Interviewer: The starting design is an antibody Fv against a C2H2-type domain-containing protein.

The target: MQIHPYWGNVGQDWAGFSSDITFNHSFFQGSDIEIFLGEEFDEDGDEIEEAPTSAQLDGFAATYQHFMNNMESCLDELCQKAFERYQRLYAHYYEHTEESGEPPLNVDTIDKHDPYIKELMYLRVLEGHTVKLTIRYELDTEHGMEFRFENGLIAAVGGIATT

The Fv: VH: QVQLVQSGAEVKKPGASVKVSCKASGYDFSVGSINWVRQAPGQGLEWMGDIDLPDGIAQYDKKFQGRVTMTRDTSISTAYMELSRLRSDDTAVYYCARLINRIQQGTSTYVWGQGTTVTVSS VL: DIQMTQSPSFLSASVGDRVTITCRASQGTSKYLAWYQQKPEKAPKRLIYAASTLDSGVPSRFSGSGSGTEFTLTISSLQPEDFATYYCQQDFTPRWTFGQGTKLEIK

Modelled complex:
């Protein structure tokens, strides 16, 4: 465990090293969302047991604050990309009664899709000006939806732990 | 009706590989995932991993990382789990399982395959 | 990994008894905890998900409660067909973890 001027106590947790401070934003349901700092696994697939260095934590703080300062545009892009992923991978199922066995969801706009992405599980701040948001996706709870932001712009969208 | 039908029992020697199939019917194979769970004789349930059917991306429990490969063939609605370098403690029943979502009814349920017994003995 | 510990591992009870099985998670799972029933040589059957929601067709004598790290499965009046092994399972993360199981047998 180490204490950092911005992050507070940084200790090992269930998905790596977590911050004392938490994430909150009115778009997402719930409060006090965990922030993980650094990678969970090394290149060999083993859990990283060494805490981030003070220099790494300083860099993570700058990255996170930049992300927070641009939060509204980040969320706008997140919602757009989430809807595009729905259209590509899920709409053929949910919009067709012959596939789902239920009436179409009629999710034909971003706003109609937003309710399914409100459960944010945690954030992860990484090297390379990177923030990942990990969502329990109501239309695919087995894989969720994860967004990798680099310098405040989405670089990848996928299932949890795939970006 | 939704079904998962698995391949038949296998007897293998240590060091060999086994590939278990899980054929789906009655539900769209292009959404959701297939989970693989095993159960050794007299033991509990052990999650091995899953494969996301749309993207084909698999995630494995660390215990099996490096020995397990999960794949799927959407053209025949079939998922596969292959476990290599078998040991006697890999003797188990291997299950596939899939979530069926009824979003508008607010319900969901898992459909399980019947299980595939793999016996590893010398 | 989120570890799940069930208590008790073994339970002997009579038809008509009220039984309670407890599951403890190594860290919070919110309400994302499921209970499974497994009979010999059969695949597991999910009884309860989201801590307290009964699966379709599950008798109302089964109930679940809890959140965070402590969860219980209760059978209010045990029936002959309820003798089985019960597992809790967290699905807060995509990486499932199961409890070690509770075997419920006829006294």
């Amino acid at each position: 465990m180490q204490i950092h001027p911005y992050w507070g106590n940084v200790g090992q947790d269930w998905a790596g090293f977590s911050s004392d401070i938490t994430f909150n934003h009115s778009f997402f349901q719930g409060s006090d969302i965990e922030i993980f700092l650094g990678e969970e696994f090394d290149e060999d697939g083993d859990e990283i047991e060494e805490a981030p260095t003070s220099a790494q934590l300083d860099g993570f703080a700058a990255t996170y604050q930049h992300f927070m300062n641009n939060m509204e545009s980040c969320l706008d892009e997140l919602c757009q990309k989430a809807f595009e992923r729905y259209q590509r991978l899920y709409a053929h199922y949910y919009e067709h009664t012959e596939e789902s066995g239920e009436p179409p969801l009629n999710v034909d706009t971003i706003d109609k899709h937003d309710p399914y992405i409100k459960e944010l599980m945690y954030l992860r701040v990484l090297e390379g000006h990177t923030v990942k948001l990990t969502i329990r996706y109501e239309l695919d709870t087995e894989h969720g939806m994860e967004f990798r932001f680099e310098n405040g712009l989405i670089a990848a969208v996928g299932g949890i732990a795939t970006t | 009706q939704v079904q998962l039908v698995q391949s038949g029992a296998e007897v293998k020697k240590p060091g060999a590989s086994v590939k278990v199939s899980c054929k789906a019917s009655g539900y769209d194979f292009s959404v959701g995932s297939i989970n693989w769970v095993r159960q050794a004789p007299g033991q509990g349930l052990e999650w091995m991993g899953d494969i996301d059917l749309p993207d084909g991306i698999a995630q494995y429990d660390k215990k099996f990382q490096g020995r397990v490969t999960m794949t799927r063939d959407t053209s025949i609605s079939t998922a596969y789990m292959e476990l290599s370098r078998l040991r006697s403690d890999d003797t188990a029943v291997y299950y596939c399982a899939r979530l069926i979502n009824r979003i508008q009814q607010g319900t969901s349920t898992y459909v399980w395959g019947q299980g595939t017994t793999v016996t590893v003995s010398s | 990994d989120i570890q799940m510990t069930q208590s008790p591992s073994f339970l002997s009870a009579s038809v008509g008894d009220r039984v309670t099985i407890t599951c403890r998670a190594s860290q919070g799972t919110s309400k994302y905890l499921a209970w499974y029933q497994q009979k010999p040589e059969k695949a597991p059957k999910r009884l309860i998900y989201a801590a307290s929601t009964l699966d379709s067709g599950v008798p109302s004598r089964f109930s679940g409660s809890g959140s965070g790290t402590e969860f219980t499965l209760t059978i209010s009046s045990l029936q002959p067909e309820d003798f089985a092994t019960y597992y809790c399972q967290q699905d807060f993360t995509p990486r499932w973890t199961f409890g070690q199981g509770t075997k419920l047998e006829i006294k």

How does it sit?

Designer: The structures and effects here all come from computation, not experiment. Binder residues are marked VH or VL and numbered sequentially along each chain.

The first VH loop lies against target H92 and Y93, the second reaches R85 and H143, and the third hydrogen-bonds to E102 through its backbone. Several VH residues surround target E142, while VL covers W14, E119 and R136.

Interviewer: The first step is VH R102->N, where the third loop's arginine rests against target E102. Would I regret ordering it?

Designer: Not really; predicted binding is about unchanged. Asparagine keeps that contact, suggesting the positive charge adds little. The parent sequence stays, since only improvements carry forward.

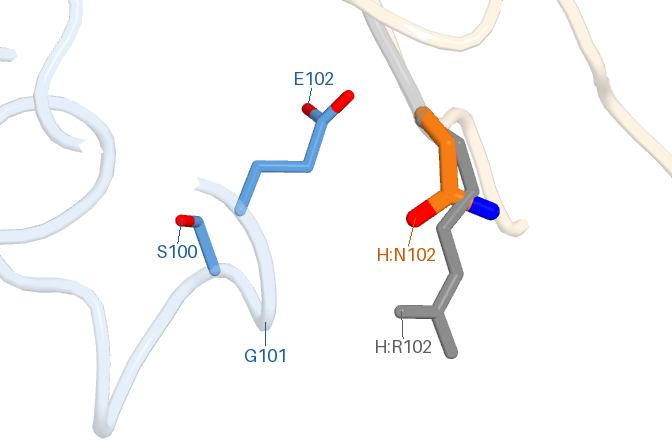
VH R102->N near target E102, with the old side chain gray, the new one orange and target residues blue. Dashes in these pictures mark polar contacts in a single prediction; the discussion ignores those that don't recur across predictions.

Interviewer: Evaluate VH Y27->L. This first-loop tyrosine touches target Y93 and hydrogen-bonds to it.

Designer: There is no discernible effect on computed affinity. Leucine makes no lasting target contact, so the tyrosine's interactions appear dispensable here.

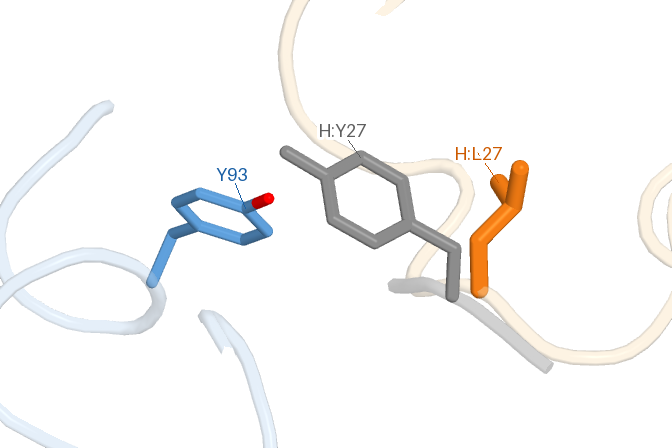
VH Y27->L beside target Y93.

Interviewer: Could VH D28->P boost binding? The aspartate lies against target Y93, near the similarly charged E99.

Designer: No, it is predicted to reduce binding. No reliable pose emerges, so contacts cannot explain why. Proline restricts the backbone and might distort the loop.

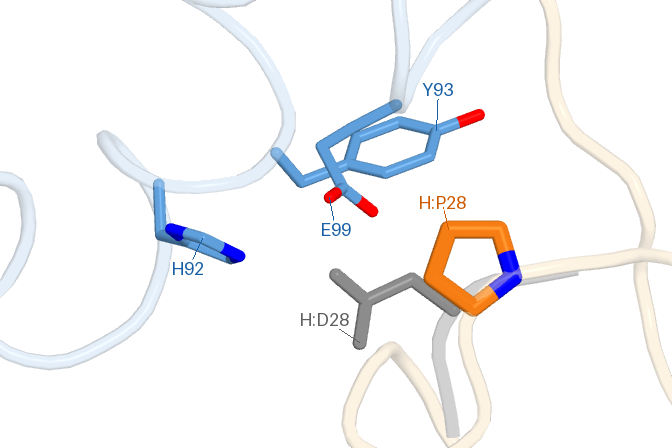
VH D28->P with target H92, Y93 and E99.

Interviewer: Briefly, what does VH I57->V do? That second-loop isoleucine meets target T162.

Designer: It leaves modelled binding about as is. Valine still reaches T162, so the extra carbon seems unnecessary.

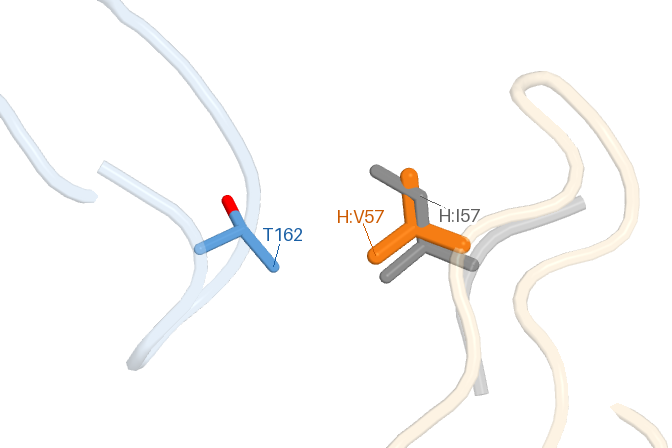
VH I57->V beside target T162.

Interviewer: VH I103, in the third loop, nestles against target Y94 and L139, its backbone bonded to E102. Is VH I103->N a swap I'd regret?

Designer: Probably; predicted binding gets far worse. The complex cannot be placed with confidence, but a polar amide plausibly suits those hydrophobic neighbours poorly.

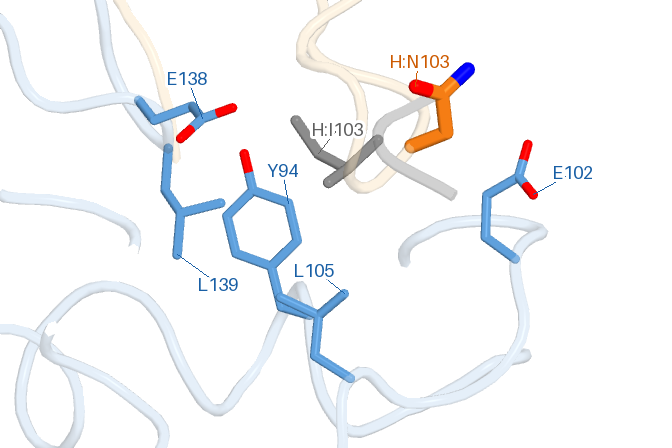
VH I103->N among target Y94, E102, L105 and L139.

Interviewer: Back to the aspartate by target Y93 and E99. How does VH D28->I affect affinity?

Designer: Expected affinity hardly moves. Isoleucine leans on E99 and leaves Y93. Removing the negative charge is apparently insufficient by itself.

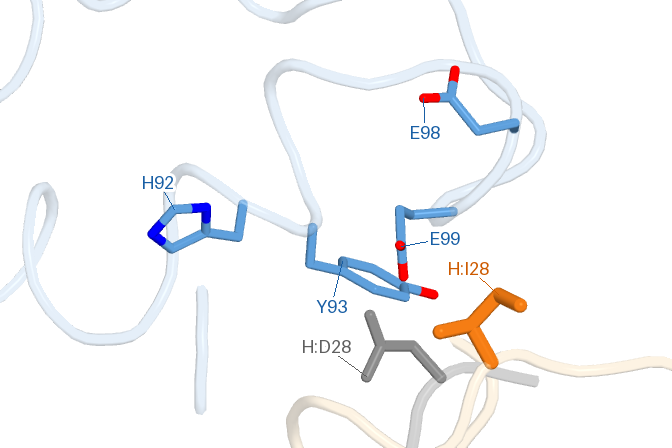
VH D28->I near target Y93 and E99.

Interviewer: Could VH Y27->I, replacing the tyrosine bonded to target Y93, strengthen binding?

Designer: No, binding is predicted to stay level. Isoleucine only grazes Y93, again suggesting that this position needs no aromatic ring.

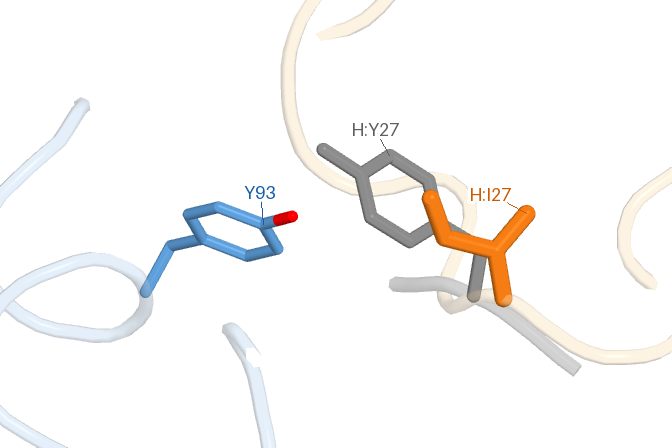
VH Y27->I beside target Y93.

Interviewer: Explain how VH I103->A changes binding, where isoleucine meets target Y94 and L139.

Designer: It erodes predicted binding. Alanine keeps the Y94 contact and the backbone bond to target E102, but loses L139. Together with the asparagine result, that suggests hydrophobic bulk matters here.

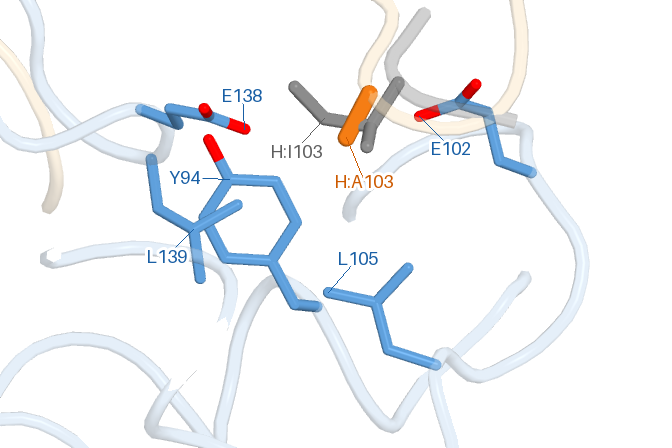
VH I103->A among target Y94, E102 and L139.

Interviewer: Would I regret ordering VH D28->S, at that aspartate beside target Y93 and E99?

Designer: No, it improves predicted binding and joins the parent sequence. Serine touches both residues and hydrogen-bonds to E99. It probably relieves charge repulsion while offering a hydroxyl that isoleucine lacks. Contacts also appear elsewhere, including VH V31 with target Y90.

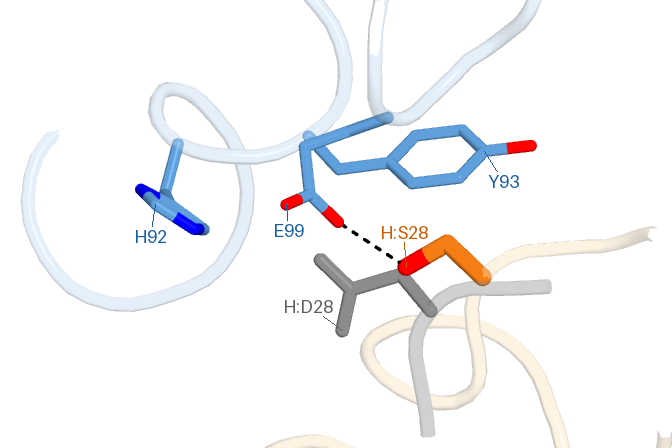
VH D28->S with target H92, Y93 and E99.

Interviewer: Evaluate VH S28->K, replacing the serine now bonded to target E99.

Designer: Computed affinity decreases. Lysine forms a salt bridge with E99, but both it and VH Y27 lose touch with target Y93. The long side chain may unsettle the loop's fit, despite the complementary charge. Serine stays.

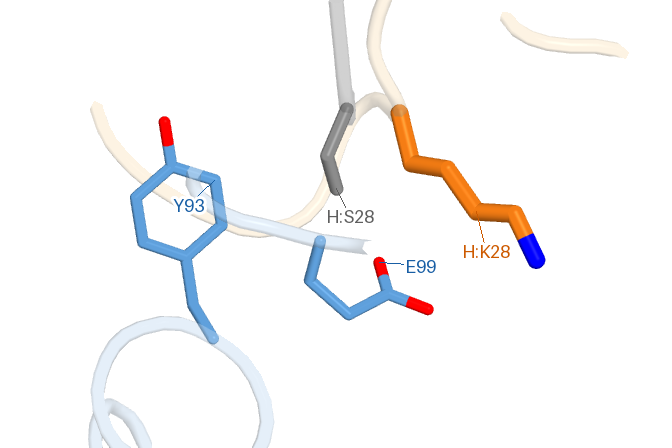
VH S28->K near target Y93 and E99.

Interviewer: VH Q104, in the third loop, lies along target E102, P103 and L105. Could VH Q104->N boost binding?

Designer: No, the prediction is weaker binding. Asparagine retains hydrogen bonds to E102 and the P103 backbone, but loses the packing against all three. Being one carbon shorter, it probably covers this surface less well.

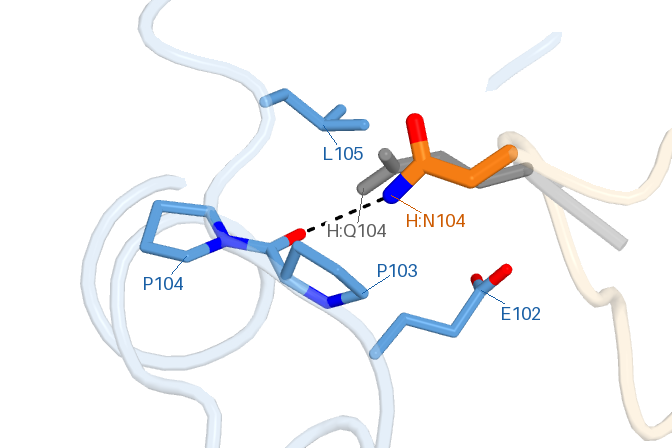
VH Q104->N along target E102 to L105.

Interviewer: What about VH S33->G? This first-loop serine touches target E142 and bonds to it through the backbone.

Designer: It boosts modelled binding, so the parent sequence takes it. Glycine only brushes target E142 and H143, while VH D50 gains a hydrogen bond to H143 and VH I103 loses its contact with target L139. Removing the side chain may let the loops settle better, though the contacts leave that uncertain.

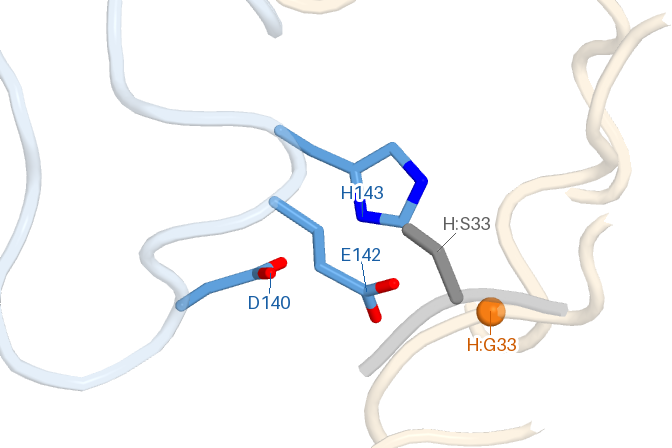
VH S33->G near target D140, E142 and H143.

Interviewer: VH D52, in the second loop, hydrogen-bonds to target H143 and sits near the acidic D140. Is VH D52->H an order I'd regret?

Designer: No, binding is expected to improve, and the swap carries forward. Histidine stays against H143 and hydrogen-bonds to target Y90 and D140. The likely benefit is replacing repulsion between two acids with a compatible pairing.

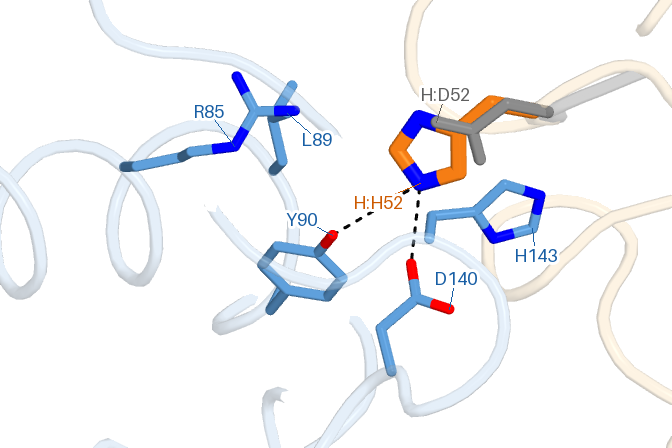
VH D52->H among target Y90, D140 and H143.

Interviewer: Assess VH Q104->L. The glutamine now rests on target E102 and L105 and bonds to the P103 backbone.

Designer: Predicted affinity is much the same. Leucine gives up the P103 bond but fits against all three and keeps its backbone bond to E102. Given the asparagine result, packing seems more important than the amide. Glutamine stays.

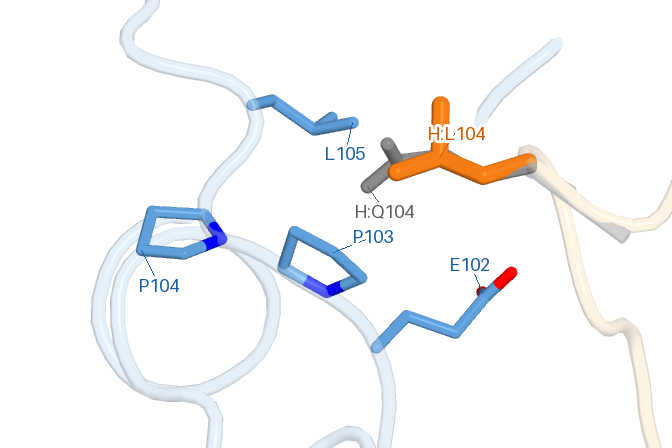
VH Q104->L along target E102 to L105.

Interviewer: Could VH R102->H tighten binding, where arginine lies against target E102?

Designer: No, computed binding stays about level, so arginine remains. Histidine also touches E102, although VH N35 loses its bond to target E142. The position seems tolerant.

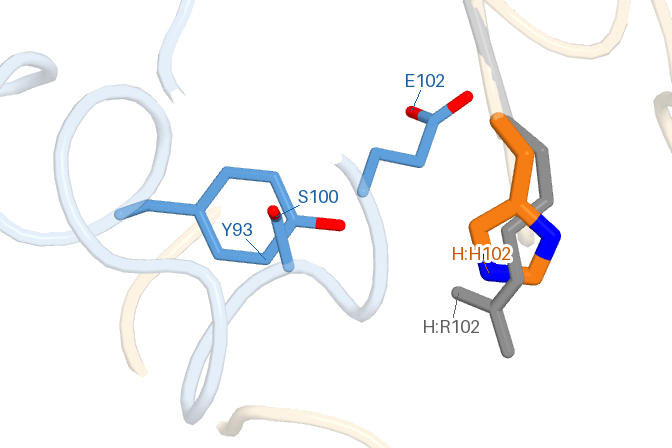
VH R102->H near target Y93, S100 and E102.

Interviewer: Which design comes out best overall?

Designer: The one carrying VH D28->S, S33->G and D52->H. It is predicted to bind far better than the start, with a confidently modelled interface.

Its sequence: VH: QVQLVQSGAEVKKPGASVKVSCKASGYSFSVGGINWVRQAPGQGLEWMGDIHLPDGIAQYDKKFQGRVTMTRDTSISTAYMELSRLRSDDTAVYYCARLINRIQQGTSTYVWGQGTTVTVSS VL: DIQMTQSPSFLSASVGDRVTITCRASQGTSKYLAWYQQKPEKAPKRLIYAASTLDSGVPSRFSGSGSGTEFTLTISSLQPEDFATYYCQQDFTPRWTFGQGTKLEIK

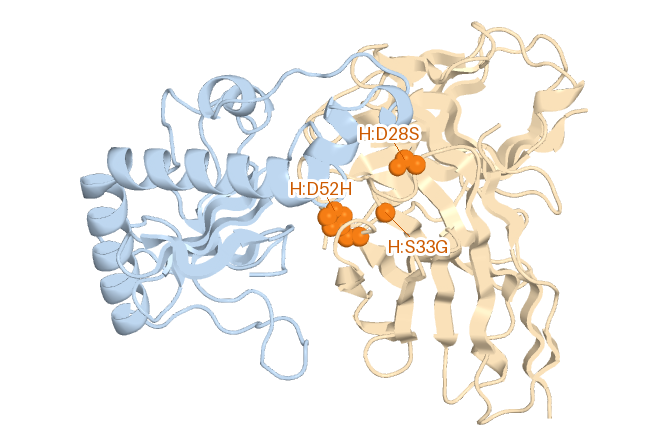
The whole final complex, with the target pale blue, the binder pale orange and side chains that differ from the start as orange spheres.

Interviewer: What does this target want from a binder?

Designer: The predictions favor hydrogen-bonding partners in place of acids opposite target E99 and D140: a small serine at VH 28 and histidine at VH 52. They also favor glycine at VH 33 and a side chain that packs well at VH 104, either glutamine or leucine. At VH 103 they prefer hydrophobic isoleucine, even though its only steady contact in the final model is through the backbone.

That model also has the third VH loop's backbone holding target E102, VH N35 and Y110 bonding to E142, VH D55 pairing with R85, and VL gathering around W14. Apart from that loop's side chains, no swap tests those positions. VH 27, 57 and 102 tolerate the alternatives tried.

The predictions argue against proline or lysine in the serine's place at VH 28, asparagine at VH 104, and alanine or especially asparagine at VH 103.